# Variations on a minibinder for a thioesterase domain-containing protein

Our target was a thioesterase domain-containing protein from Coriobacteriia.

Target sequence: MPVERGKILMLFEDALGIRKVAVSRDRVELEMDIVPTLFQPHGFLHGGATLSLLETAASIGADERADFTREMSFGTRADIRHRKPGKHGVLHGVAEFLDEEEYAPGARRQTWRVTACDDAGDVVSEGTFQTKIVTIEYFERKNHSGRDGR

Starting binder: GGEEFDTEEEAIDKAFDIIAAKLSKLPRPWILFQAGSAVFNTETNAWTFTFIGFPNDPDNPDKLDEANGLVHYIRMPKRPAQ

Here is the predicted structure of the unmutated complex.
Amino acid sequence: MPVERGKILMLFEDALGIRKVAVSRDRVELEMDIVPTLFQPHGFLHGGATLSLLETAASIGADERADFTREMSFGTRADIRHRKPGKHGVLHGVAEFLDEEEYAPGARRQTWRVTACDDAGDVVSEGTFQTKIVTIEYFERKNHSGRDGR
Amino acid sequence: GGEEFDTEEEAIDKAFDIIAAKLSKLPRPWILFQAGSAVFNTETNAWTFTFIGFPNDPDNPDKLDEANGLVHYIRMPKRPAQ
Repeated sequence: MPVERGKILMLFEDALGIRKVAVSRDRVELEMDIVPTLFQPHGFLHGGATLSLLETAASIGADERADFTREMSFGTRADIRHRKPGKHGVLHGVAEFLDEEEYAPGARRQTWRVTACDDAGDVVSEGTFQTKIVTIEYFERKNHSGRDGR
Repeated sequence: GGEEFDTEEEAIDKAFDIIAAKLSKLPRPWILFQAGSAVFNTETNAWTFTFIGFPNDPDNPDKLDEANGLVHYIRMPKRPAQ
């Protein structure tokens, strides 16, 4: 049967203008222009856009650690402090791998140090982000049972 | 398996062909989208492409069967610089 090639499907991070600068399993560097479509009502970059940049960085790092033939990755927790508002230029987001822990058969959690800096090198936001990588089997068992902790 | 590519454009065209060849064996027509931009890993010197495919509804070509979408990831190596 025929297979048609569609146009590129823009994801959430593409809609925010997030660009990939460098990607590895230990470190992900992203950039995002500070533009009016991302402003909160007082004319500063929305804190949610900053959080999205940092979640995207950690999620890409988790993706690079996953075997997509048998695993899925998800963001699970953010513990982020906003230090100053973003105003102009480019926001630079970095996720740095800290550790990984298996917490069940087929399920492991990653902790990332995440930092957003402006063009002057000042920290806009920083903290930790957690991701998980689970096998498809683990994911399906959790959703099939509808039960906790199994 | 040892094929390498000079550009992202060449790599994604091949990645599409590989996935499309697999989907073409199914009994329904499919539409295959690249989902987001490619991820290039500088350590492995390779792109990861994400595709999502949906079966087409031949009686309503403006509708996708979104309940039966399939996500495909594929990694394509870049030819090293000389």

Nobody measured binding here; every structure and outcome was a computed prediction.

## 1. L32R

We began with L32R in the binder's first strand, where Leu32 made backbone hydrogen bonds with target Glu4 and Gly6. What it produced was far weaker predicted binding. No reliable pose emerged. Arginine can make the same backbone bonds, so its long, charged side chain probably disturbed the packing around this strand.

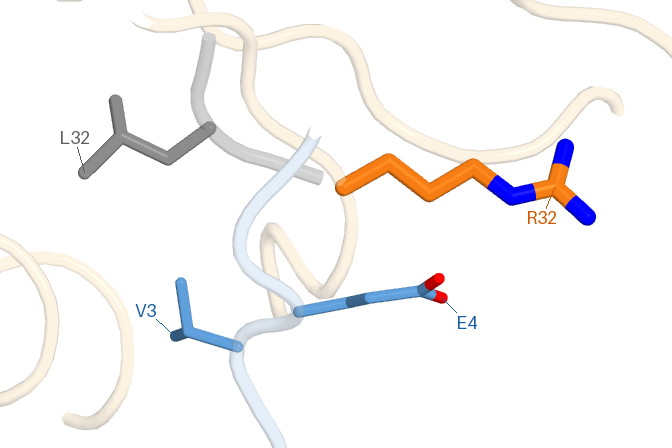
L32R laid onto the incumbent's pose, with the old side chain gray, the new one orange, and target Val3 and Glu4 blue. In every panel, a dashed line is a polar contact in that particular model; only those that persist from model to model count as bonds in the text.

## 2. G36P

G36P replaced a binder loop glycine whose backbone hydrogen-bonded to that of target Leu9. With proline, the binder likely ranked far below the incumbent. Its placement became uncertain. Proline lacks an amide hydrogen and restricts the backbone, and either property could have spoiled the pairing.

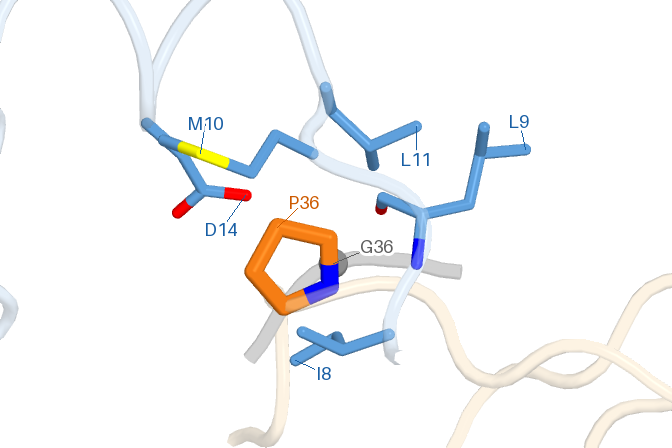
G36P on the incumbent's pose, near target Ile8, Leu9 and Leu11.

## 3. S37W and A38Y

S37W and A38Y came together in that loop, where Ser37 hydrogen-bonded to target Lys20 and Ala38 only grazed it. Assessed for binding, this variant was predicted to hold far less strongly than the incumbent. It had no convincing pose. Two aromatic rings may have crowded the loop, though neither replacement was tested alone.

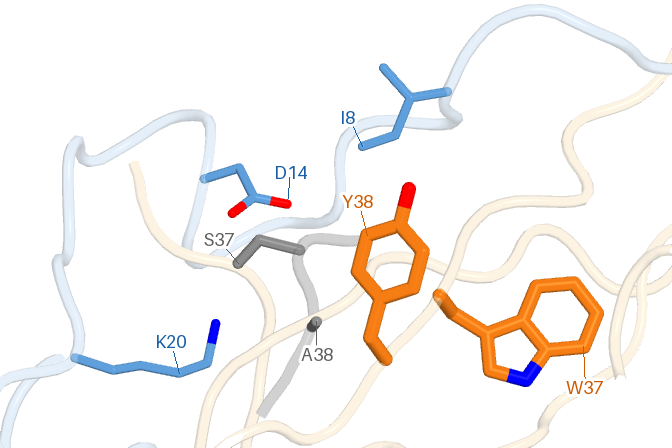
S37W and A38Y on the incumbent's pose, with target Ile8, Asp14 and Lys20.

## 4. G36V

G36V returned us to the binder glycine paired with target Leu9. The modelled affinity trailed the incumbent's by a wide margin, and no dependable complex formed. Valine keeps the amide hydrogen that proline lacks, so the two results suggested a need for glycine's small size or backbone freedom.

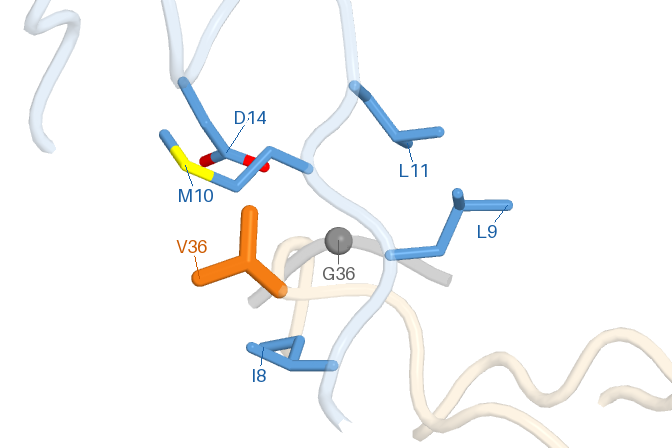
G36V on the incumbent's pose, beside target Leu9, Met10 and Asp14.

## 5. N41F

N41F took us to the binder's second strand, where Asn41 rested against target Glu64 and hydrogen-bonded to it. What this replacement produced was much weaker computed binding, with no trustworthy pose. Presumably a bulky ring with no hydrogen-bond donor made a poor partner for the carboxylate.

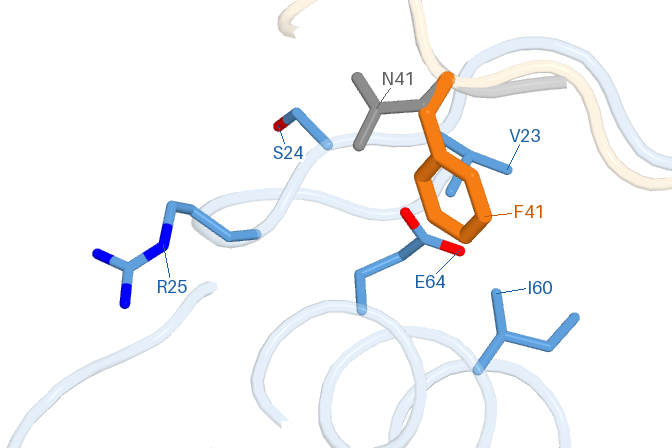
N41F on the incumbent's pose, among target Ser24, Ile60 and Glu64.

## 6. E43F

E43F changed a binder loop glutamate that lay against target Ser24, close to the like charge of target Asp26. With phenylalanine, the binder likely ranked far beneath the incumbent and could not be placed reliably. Any relief from repulsion was apparently outweighed by putting a large hydrophobic group in polar surroundings.

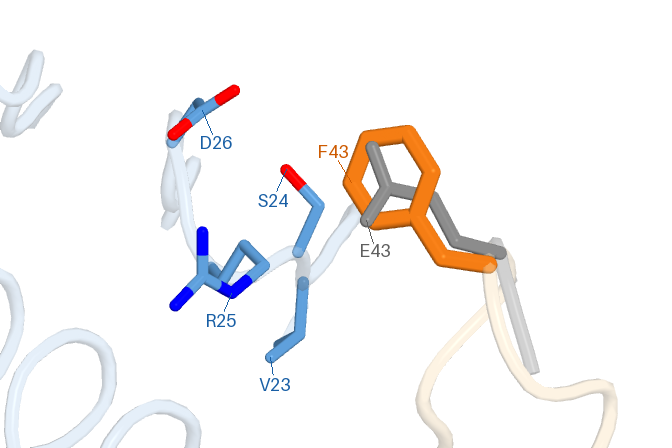
E43F on the incumbent's pose, next to target Ser24, Arg25 and Asp26.

## 7. I12A

I12A shortened a side chain in the binder's first helix that only brushed target Arg5. On assessment, the variant was predicted to bind more strongly than the incumbent, and it took over that role. Ala12 touched Arg5 just as lightly, so the contacts did not explain the gain.

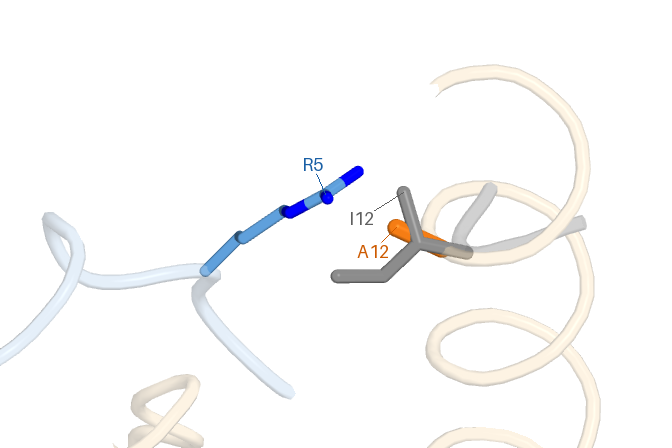
I12A beside target Arg5.

## 8. F16N

F16N lay one turn along the helix, where Phe16 pressed against target Glu4 and Arg5. The expected affinity fell far short of the incumbent's, and the pose was unresolved. A broad ring can cover the aliphatic portions of charged side chains, and small, polar asparagine probably could not supply that surface.

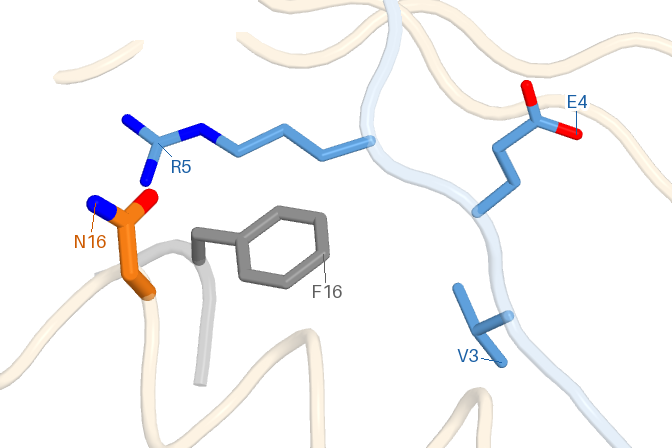
F16N on the incumbent's pose, with target Val3, Glu4 and Arg5.

## 9. P27R

P27R altered a binder loop proline in glancing contact with target Met1. What it produced was weaker predicted binding. Arg27 kept the same marginal contact, leaving no explanation at the interface, though the loop may have benefited from proline's stiffness.

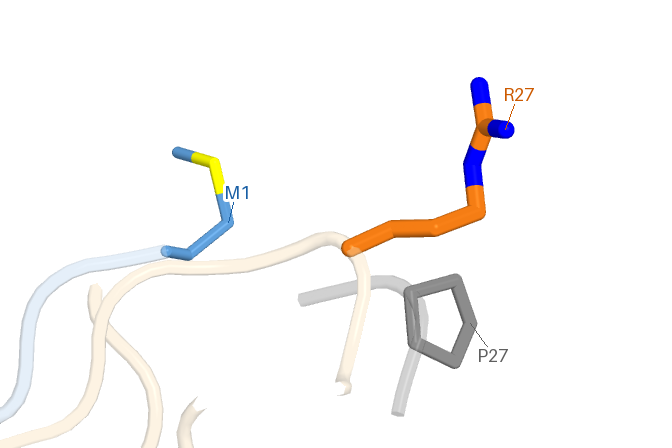
P27R near target Met1.

## 10. G36V and F40L

This variant combined G36V, at the backbone link to target Leu9, with F40L, at a second-strand residue that skimmed target Val23. With both, the binder likely ranked far below the incumbent, lacking any credible pose. G36V had been damaging alone and could have accounted for this, so the effect of F40L remained unknown.

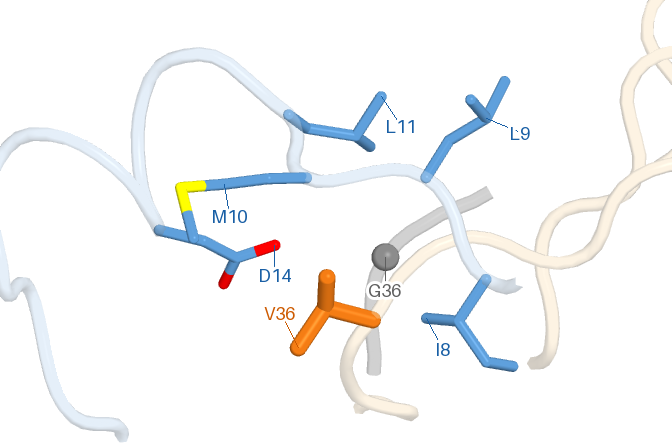
G36V with target Ile8, Leu9 and Leu11.

## 11. E43D

E43D trimmed one methylene from binder Glu43, the residue against target Ser24 and near Asp26. When binding was computed, the variant held more strongly than the incumbent, so E43D was carried forward with I12A.

Asp43 stayed against Ser24, hydrogen-bonded to the backbone of target Arg25, and no longer brought its charge close to Asp26. Elsewhere, binder Val39 gained contact with target Ile60 and Glu64, and binder Thr48 hydrogen-bonded to that glutamate. The shorter acid plausibly eased repulsion while offering a polar bond that phenylalanine could not.

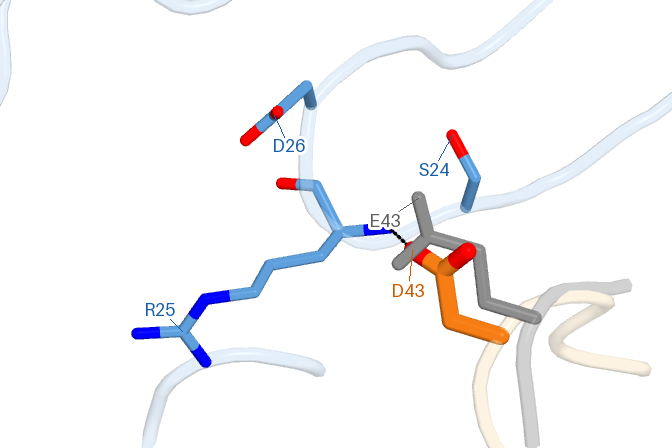
E43D alongside target Ser24, Arg25 and Asp26.

## 12. N41L

N41L revisited binder Asn41 and its hydrogen bond to target Glu64. The predicted affinity lagged far behind the incumbent's, with no settled pose. Leucine is much nearer asparagine's size than phenylalanine is, so the missing polar amide seemed the likelier cause of both losses.

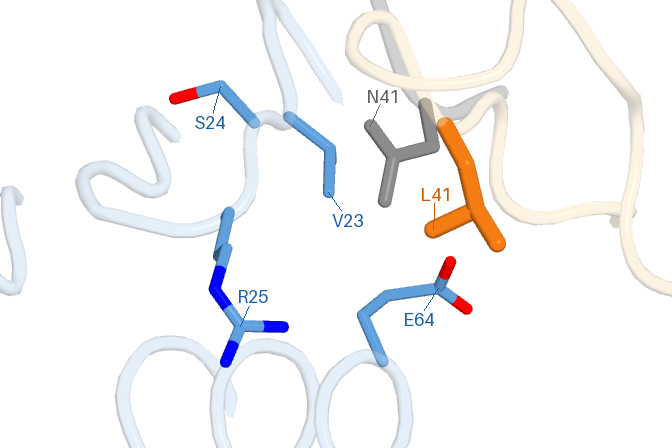
N41L on the incumbent's pose, near target Ser24 and Glu64.

## 13. Y73F

Y73F removed the hydroxyl from Tyr73, which leaned on target Phe68 from the binder's fourth strand. What it produced was essentially unaltered predicted binding, and the incumbent stayed. Phe73 still met Phe68, while binder Asp43 added packing against target Arg25. The hydroxyl appeared to contribute little.

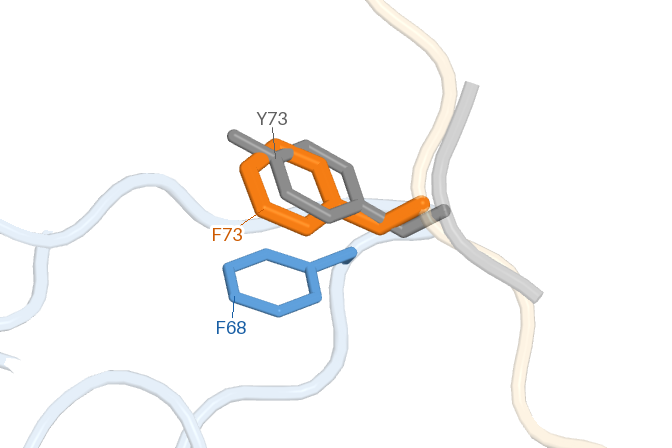
Y73F against target Phe68.

## 14. I31V and Y73K

I31V shortened a first-strand binder residue lying against target Glu4 and Gly6, while Y73K replaced the ring beside target Phe68. With this pair, the binder likely ranked above the incumbent, and both replacements were kept.

Lys73 preserved the Phe68 contact and reached target Asp63, forming a salt bridge. Val31 retained Glu4 but lost Gly6. Binder Asp43 gained packing with target Arg25, and binder Pro29 lost it with target Met1. Lysine's hydrocarbon stem and charged tip seemed well matched to a ring beside an acid, but neither replacement was isolated, so neither could take the credit.

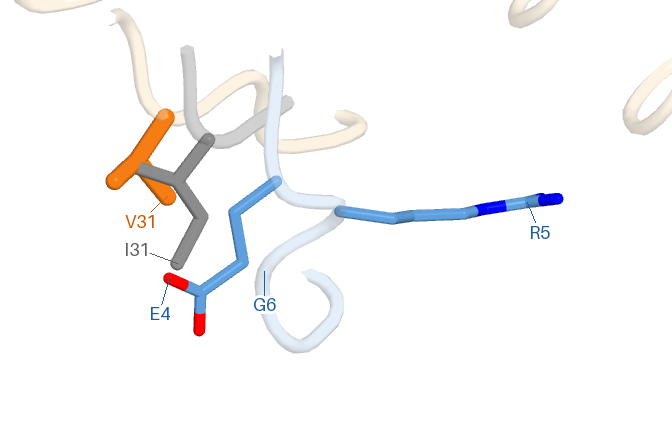
I31V with target Glu4, Arg5 and Gly6.

## 15. R28V

R28V exchanged a binder loop arginine that scarcely reached target Met1. Assessed for binding, the variant was predicted to hold about as strongly as the incumbent, which remained in place. Val28 was equally peripheral, and binder Pro29 regained its Met1 contact. The charge here probably mattered little.

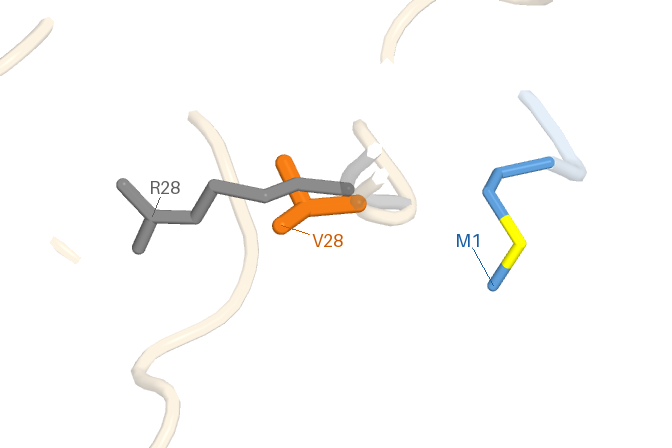
R28V beside target Met1.

## 16. F33Y

F33Y added a hydroxyl to the binder's first-strand ring that sat against target Gly6 and Leu9. The modelled affinity roughly equalled the incumbent's, and the replacement was not kept. Tyr33 made the same contacts, suggesting that the shared ring did the work.

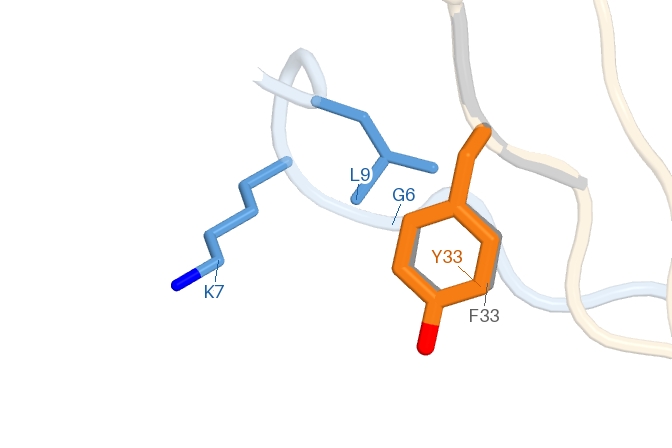
F33Y with target Gly6, Lys7 and Leu9.

## What the predictions favored

The best design carried I12A, I31V, E43D and Y73K. It had a confidently modelled interface and ranked far above the start in predicted binding.

Final binder: GGEEFDTEEEAADKAFDIIAAKLSKLPRPWVLFQAGSAVFNTDTNAWTFTFIGFPNDPDNPDKLDEANGLVHKIRMPKRPAQ

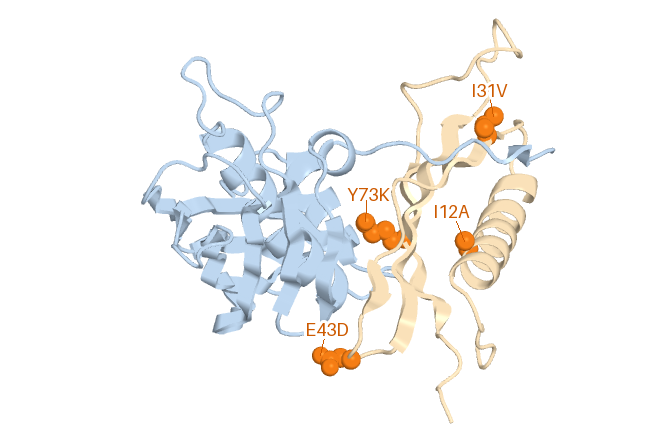
The final complex, with the target pale blue, the binder pale orange and side chains changed from the start as orange spheres.

So what did this target want? The predictions favored backbone pairing of binder Trp30, Leu32, Gln34 and Gly36 with the target stretch from Pro2 to Leu9. Beside it, binder Phe16 covered target Glu4 and Arg5, and binder Asp13 formed a salt bridge with that arginine.

Further along the binder, they favored compact polar side chains: serine at 37 toward target Lys20, asparagine at 41 toward Glu64, and aspartate at 43 toward the Arg25 backbone. Binder Val39 supplied packing among them. Lysine at 73, spanning target Asp63 and Phe68, was favored in company with valine at 31. Alanine was preferred at 12 and proline at 27, while 28 tolerated valine and 33 tolerated tyrosine.

The changes to avoid in the binder, by these predictions, were arginine at 27 or 32, asparagine at 16, proline or valine at 36, paired aromatic rings at 37 and 38, and hydrophobic side chains in place of the polar ones at 41 and 43.